Biochemist: The target is a bacterial RelE/StbE family addiction module toxin, with the sequence MIKSFADSETEKIWKGYKSSKLPPEIHKRAFAKLLIINSAEKEDDLRIPPGNKFEHLLGDLKDYYSIRINNQWRIQFKFLNNEAYEVQIVDYH

The starting minibinder is SGDESFEKYRKFMMDFSPLVEELARNSGNPDDVFEKVFKKMKDIAEKNGIDWSDFDEDEKEDIREIIVKVIKRQKREQNQ

The predicted pose of the binder on its target:
């Protein structure tokens, strides 16, 4: 279950509002990936399918994970007690 | 406009999740749930004013992944 967002633009997508700061072409796919995170039992469930390009981040972000929206965009999140926190759509190019 | 397209998509996806949860409660077999969900997809799309043929392969794959995750989470909760 998603419990918090790290920014207002990601929260807009989740609530069904359009974001002027995020590319319109990713809104549907971003929402679908948010639903996937919301439905996951554990972060390890997101390793499958491999198209998610699931990563456990390193360094200052060692408590965070990411899954892919497309070649340029990912969703970054913290996962604790079967819940997702600080969920954020991030630019990875 | 892109605003109306995204809102229709989100509404469809939100209505879809309760259907998967209902079917998962009524069947312990994930393959049976998959079959029933796909049989109902046309009906749900029509009720939300969406043509199923408008979905590309990436969107269909995302829907399939959502089904798998919901079934797995639901199955764990049923055993508690």
């Amino acid at each position: 279950m998603i419990k918090s967002f790290a920014d207002s633009e990601t929260e807009k997508i989740w609530k069904g509002y359009k974001s002027s700061k995020l590319p319109p072409e990713i809104h549907k796919r971003a929402f679908a990936k948010l639903l996937i995170i919301n439905s996951a039992e554990k972060e390890d469930d997101l390793r499958i399918p491999p198209g998610n390009k699931f990563e456990h981040l390193l360094g200052d972000l060692k408590d965070y994970y990411s899954i892919r929206i497309n070649n340029q965009w990912r969703i970054q999140f913290k996962f604790l007690n079967n819940e997702a926190y600080e969920v954020q759509i991030v630019d990875y190019h | 406009s892109g605003d109306e397209s995204f809102e229709k998509y989100r509404k469809f996806m939100m209505d879809f999740s309760p259907l998967v949860e209902e079917l998962a409660r009524n069947s312990g077999n994930p393959d049976d749930v998959f079959e029933k969900v796909f049989k109902k997809m046309k009906d749900i799309a029509e009720k939300n004013g969406i043509d199923w043929s408008d979905f590309d392969e990436d969107e269909k794959e995302d829907i399939r992944e959502i089904i798998v995750k919901v079934i797995k989470r639901q199955k764990r909760e049923q055993n508690q």

Structural biologist: Every structure and outcome here is computed, so the verdicts reflect predictions and not measured affinities.

Biochemist: What does the first step, F6L/E59K, do?

Structural biologist: It gives a much poorer predicted binder, with no reliable pose. Binder Phe6, in helix 1, normally lies against target Ile13, Gly16, His27, Lys28 and Phe31. Leucine may underfill that site, while Lys59 brings positive charge near target Lys28. Either could be responsible.

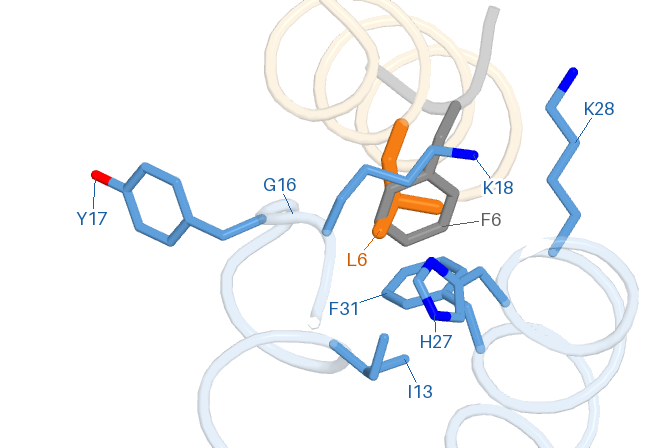
F6L beside target Ile13, His27, Lys28 and Phe31, with the old side chain gray, the new one orange and target residues blue. The close-ups each come from a single predicted structure, whose polar contacts are dashed; the text counts only contacts that most of the models share.

Biochemist: And R10H, also in helix 1?

Structural biologist: This is predicted to bind more tightly and becomes the parent sequence. Like arginine, His10 contacts target Lys15, Gly16 and Phe31 and hydrogen-bonds to the Trp14 backbone, but it also bonds to the Gly16 backbone. A compact polar ring probably suits this helix end.

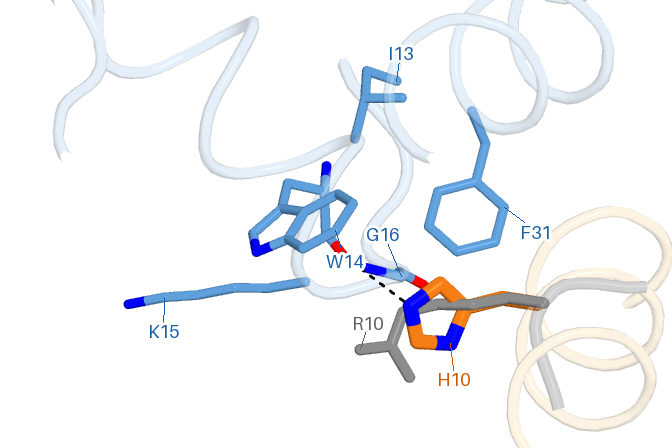
R10H with target Trp14, Lys15, Gly16 and Phe31.

Biochemist: What about D3N/D58E?

Structural biologist: Predicted binding is essentially unchanged, so the parent sequence stays. Binder residue 3 trades a salt bridge with target Lys18 for a hydrogen bond, while the longer Glu58 forms a salt bridge with target Arg29. The effects may cancel.

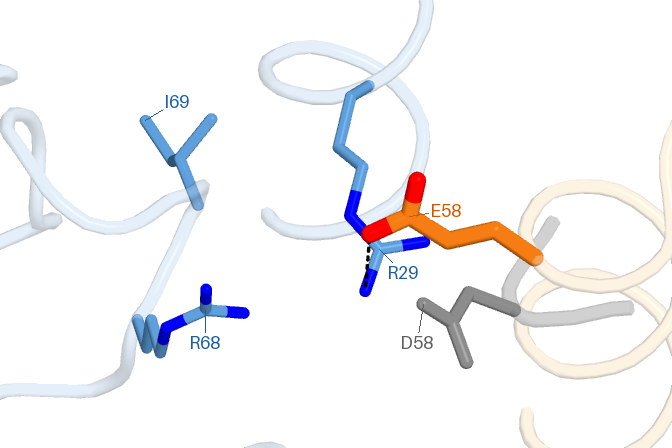
D58E with target Arg29, Arg68 and Ile69.

Biochemist: How does D62L/R76Q fare in helix 3?

Structural biologist: It is predicted to bind far more weakly. Leu62 touches target Arg29 and Ala32 but cannot replace aspartate's salt bridges to Arg29 and Lys33. Gln76 likewise gives up arginine's bridge to target Glu41. Lost charge pairing is the likely cause, at either position or both.

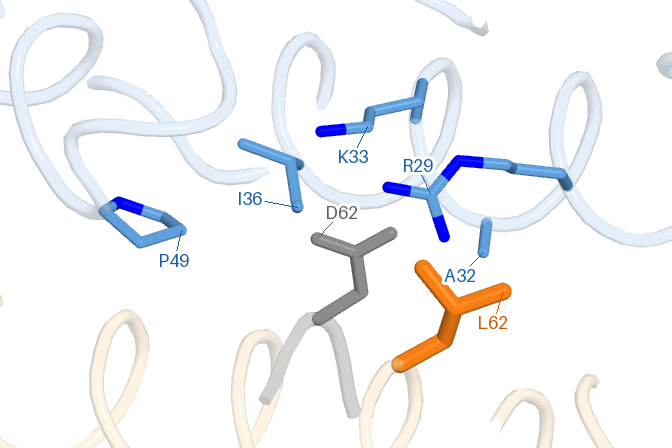
D62L with target Arg29, Ala32 and Lys33.

Biochemist: And M13E/E65D?

Structural biologist: That is a far poorer predicted binder, lacking any dependable pose. Binder Met13 covers target Phe31 and Leu35, a greasy surface where a carboxylate should be costly. Shortening binder Glu65, which rests on target Ile48 and Pro49, may also contribute.

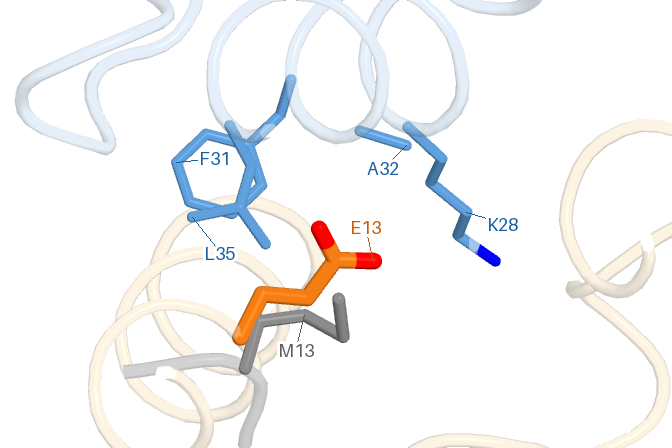
M13E with target Phe31, Ala32 and Leu35.

Biochemist: What happens with F6Y?

Structural biologist: The prediction hardly moves, and Phe6 stays. Tyrosine keeps the same neighbours and adds a hydrogen bond to the target's Ile13 backbone. The aromatic ring appears to do the useful work.

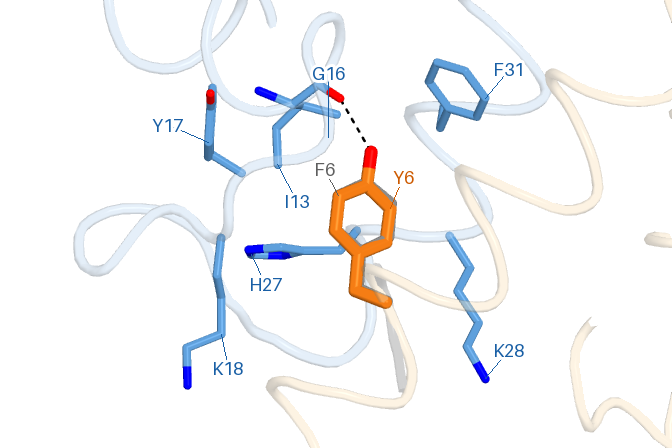
F6Y with target Ile13, Tyr17, His27 and Phe31.

Biochemist: And D62A by itself?

Structural biologist: Predicted binding is much weaker. Alanine only grazes target Ala32, and the salt bridges to Arg29 and Lys33 vanish. This isolates binder Asp62 as important, probably because it complements that basic patch.

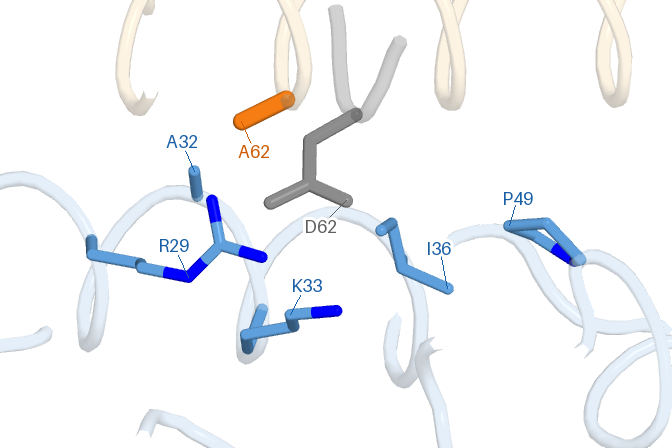
D62A with target Arg29, Ala32 and Lys33.

Biochemist: What comes of H10M/D56W?

Structural biologist: A much poorer predicted binder, which cannot be placed with confidence. Methionine's side chain cannot donate hydrogen bonds to the target backbone as His10 can, and tryptophan removes binder Asp56's salt bridge to target Arg29. Their shares cannot be separated.

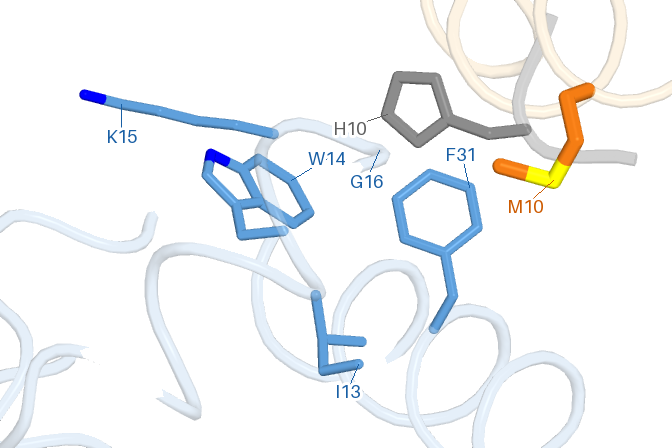
H10M laid onto the earlier design's pose, with target Trp14, Gly16 and Phe31.

Biochemist: Suppose the changes are combined as F6Y/D62A?

Structural biologist: The pair is predicted to bind more weakly than the parent sequence, though the drop is smaller than with D62A alone. Tyr6 again bonds to the target's Ile13 backbone, and Ala62 again forfeits its salt bridges. Binder Asp58 now pairs with target Arg29 and Lys33, perhaps compensating in part.

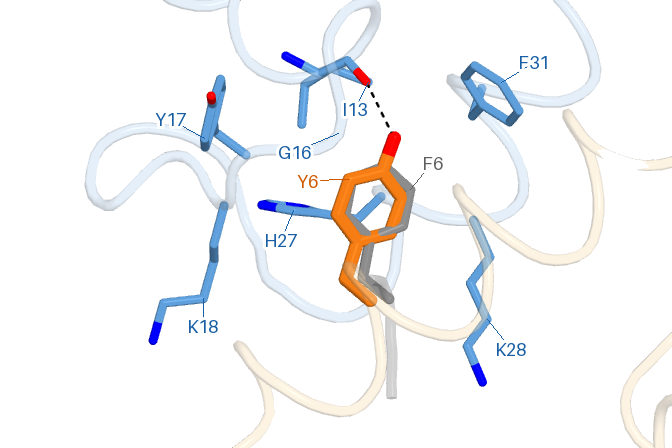
F6Y with target Ile13, Gly16, Lys28 and Phe31.

Biochemist: How about H10Y?

Structural biologist: It is about as good a predicted binder, so His10 remains. Tyrosine covers the same target surface, bonding to the Lys15 backbone instead of Trp14 and Gly16. Either hydrogen-bonding ring seems to fit.

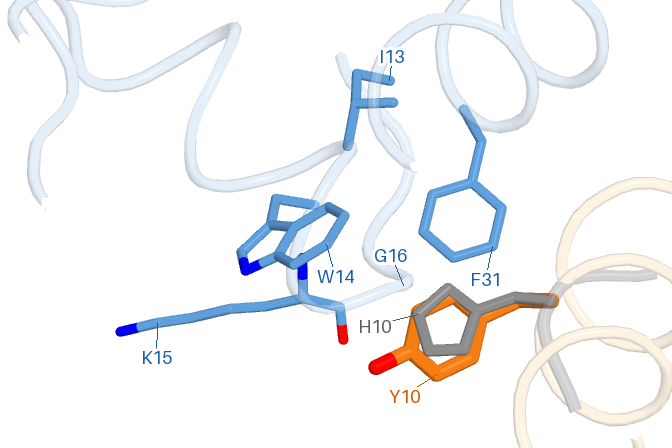
H10Y with target Trp14, Lys15, Gly16 and Phe31.

Biochemist: What does S5G/K69R do?

Structural biologist: It leaves predicted binding level and is not kept. Gly5 loses serine's hydrogen bond to target Lys28. Arg69 retains lysine's bonds to the target's Asp45 and Ile48 backbone, adding others to Ser39 and the Ile36 backbone. Extra hydrogen bonds need not bring a net gain.

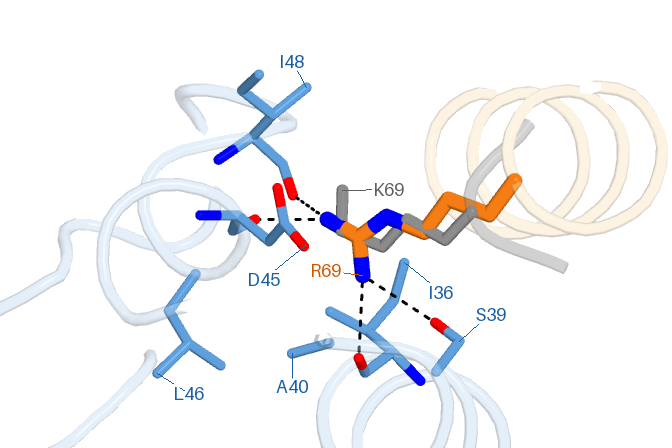
K69R with target Ile36, Ser39, Asp45 and Ile48.

Biochemist: And Y9F/K69H?

Structural biologist: This step yields a better predicted binder, the new parent sequence. His69 keeps those Asp45 and Ile48 backbone bonds, still packs against target Ile36 and gains a hydrogen bond to target Ser39. Phe9 stays against target Lys28 but leaves Phe31. Arg69 also reaches Ser39, so that bond alone is an unlikely explanation. Histidine's shape may help, or losing the Tyr9 hydroxyl may.

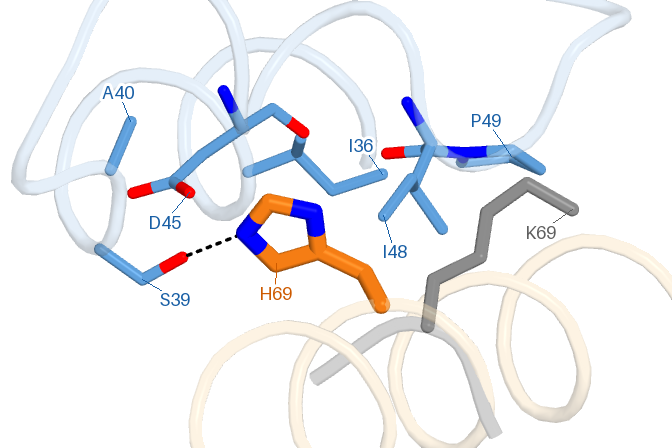
K69H, with the old binder laid onto the new pose, beside target Ile36, Ser39, Asp45 and Ile48.

Biochemist: What about E65Y/R76H?

Structural biologist: The variant is predicted to bind much more weakly. Tyr65 lies on target Ile48 and Pro49 but loses glutamate's salt bridge to Lys33. His76 hydrogen-bonds to target Glu41 but loses arginine's bridge to Asp45. Binder His69 also sheds bonds to target Ser39 and Asp45, so the damage may spread beyond the changed positions.

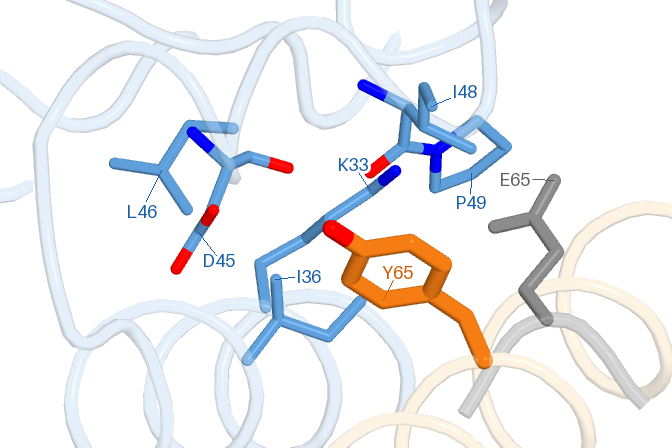
E65Y with target Lys33, Ile48 and Pro49.

Biochemist: And R73S/E77H, near the binder's C-terminus?

Structural biologist: Predicted binding holds steady, and the parent sequence stands. Ser73 gives up arginine's links to the target's Ser39 backbone and Glu41. His77 replaces a glutamate unfavorably close to target Glu41 and hydrogen-bonds to Glu41 and Asp45, which plausibly offsets the loss.

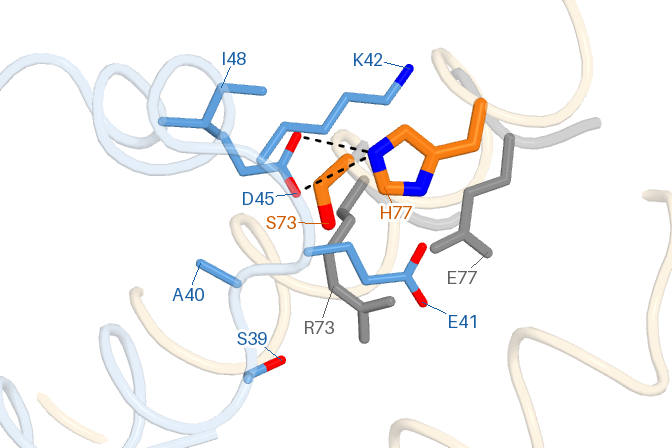
R73S/E77H with target Ser39, Glu41, Lys42 and Asp45.

Biochemist: How does E4V/M13L turn out?

Structural biologist: Tighter binding is predicted, and both changes enter the parent sequence. Leu13 keeps methionine's contacts with target Phe31 and Leu35 and adds Ala32. Binder residue 4, previously without a steady contact, makes a backbone hydrogen bond with target Lys28, although binder Asp3 and Ser5 lose their links to target Lys18 and Lys28. Snugger hydrophobic packing is plausible, but neither change is isolated.

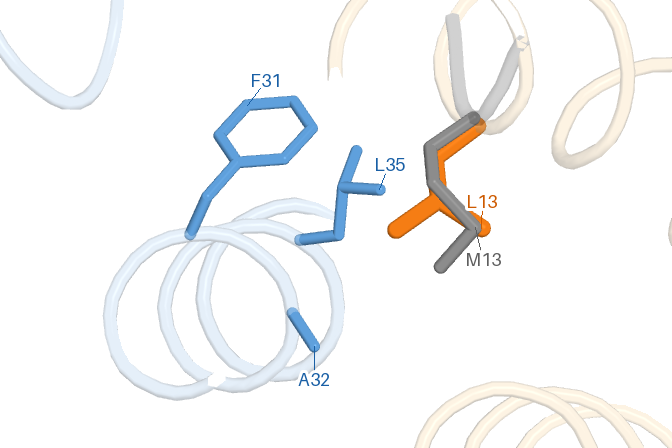
M13L with target Phe31, Ala32 and Leu35.

Biochemist: What does reversing a charge with E7K do?

Structural biologist: It makes no real difference to the prediction and is dropped. Binder Glu7 only brushes target Gly16 and Lys18, and lysine makes no lasting contact, so the position seems peripheral.

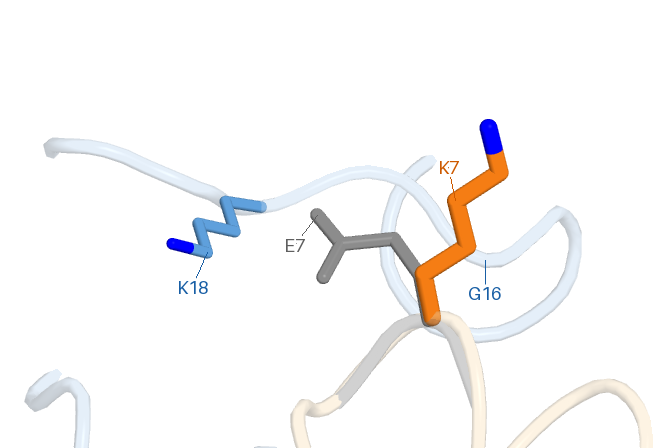
E7K near target Gly16 and Lys18.

Biochemist: And M41L/K72H?

Structural biologist: Predicted binding is comparable, so neither change is kept. Binder residue 41, in helix 2, stays clear of the interface, and His72 rests on target Ile48 much as lysine does.

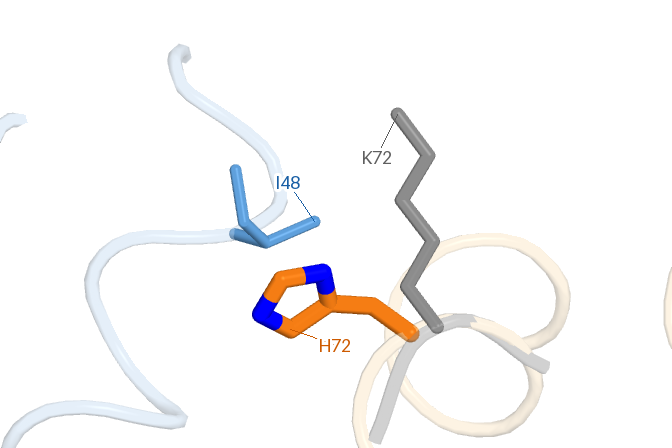
K72H with target Ile48.

Biochemist: What about I63T?

Structural biologist: It is neither a better nor a poorer predicted binder, and Ile63 stays. Neither side chain steadily touches the target, which probably explains the tolerance.

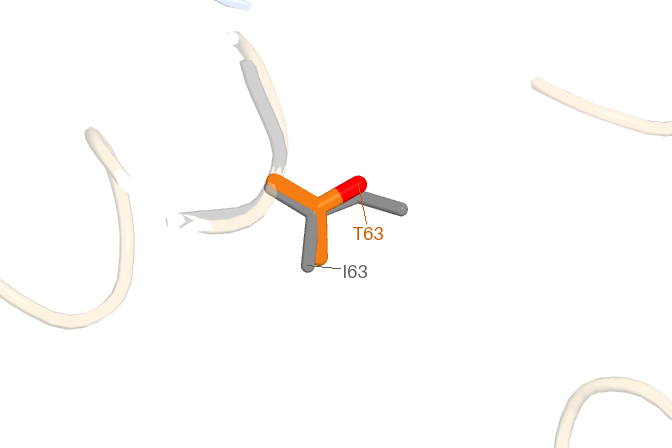
I63T, with no target residue close enough to be drawn.

Biochemist: Which design is best overall?

Structural biologist: The one carrying E4V/Y9F/R10H/M13L/K69H, a far better predicted binder than the start, with a confidently modelled interface. Its sequence is SGDVSFEKFHKFLMDFSPLVEELARNSGNPDDVFEKVFKKMKDIAEKNGIDWSDFDEDEKEDIREIIVHVIKRQKREQNQ

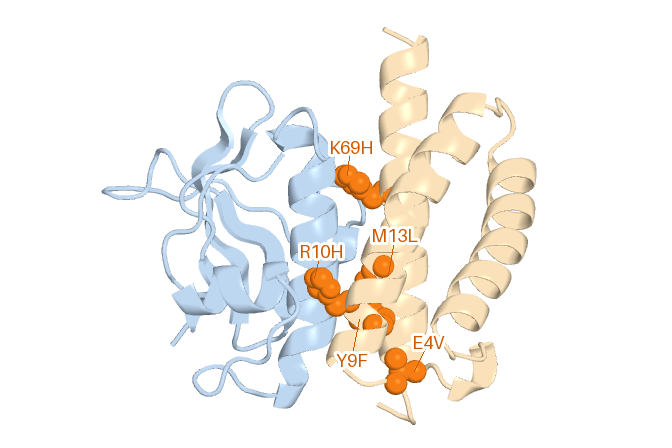
The final complex, with the target pale blue, the binder pale orange and side chains that differ from the start as orange spheres.

Biochemist: So what does this target want from a binder?

Structural biologist: On binder helix 1, the predictions favor an aromatic ring at position 6, between target Ile13, His27 and Phe31, and a hydrogen-bonding ring at 10, facing the target backbone from Trp14 to Gly16. Position 13 appears to need a hydrophobic side chain over target Phe31 and Leu35. The best combination also has Val4 and Phe9 beside target Lys28.

On helix 3, they favor aspartate at 62 for the target's basic patch at Arg29 and Lys33, and a hydrogen-bond donor at 69 for the target's Asp45 and Ile48 backbone, with histidine in the best design. Glu65 and Arg76, paired with target Lys33 and Asp45, are worth keeping, though neither is changed alone.

The clearest thing to avoid is removing the binder's charge at 62. With less certainty, because the evidence comes from paired changes, the predictions also discourage shrinking residue 6, putting an acid at 13 or trading salt bridges for hydrophobic bulk.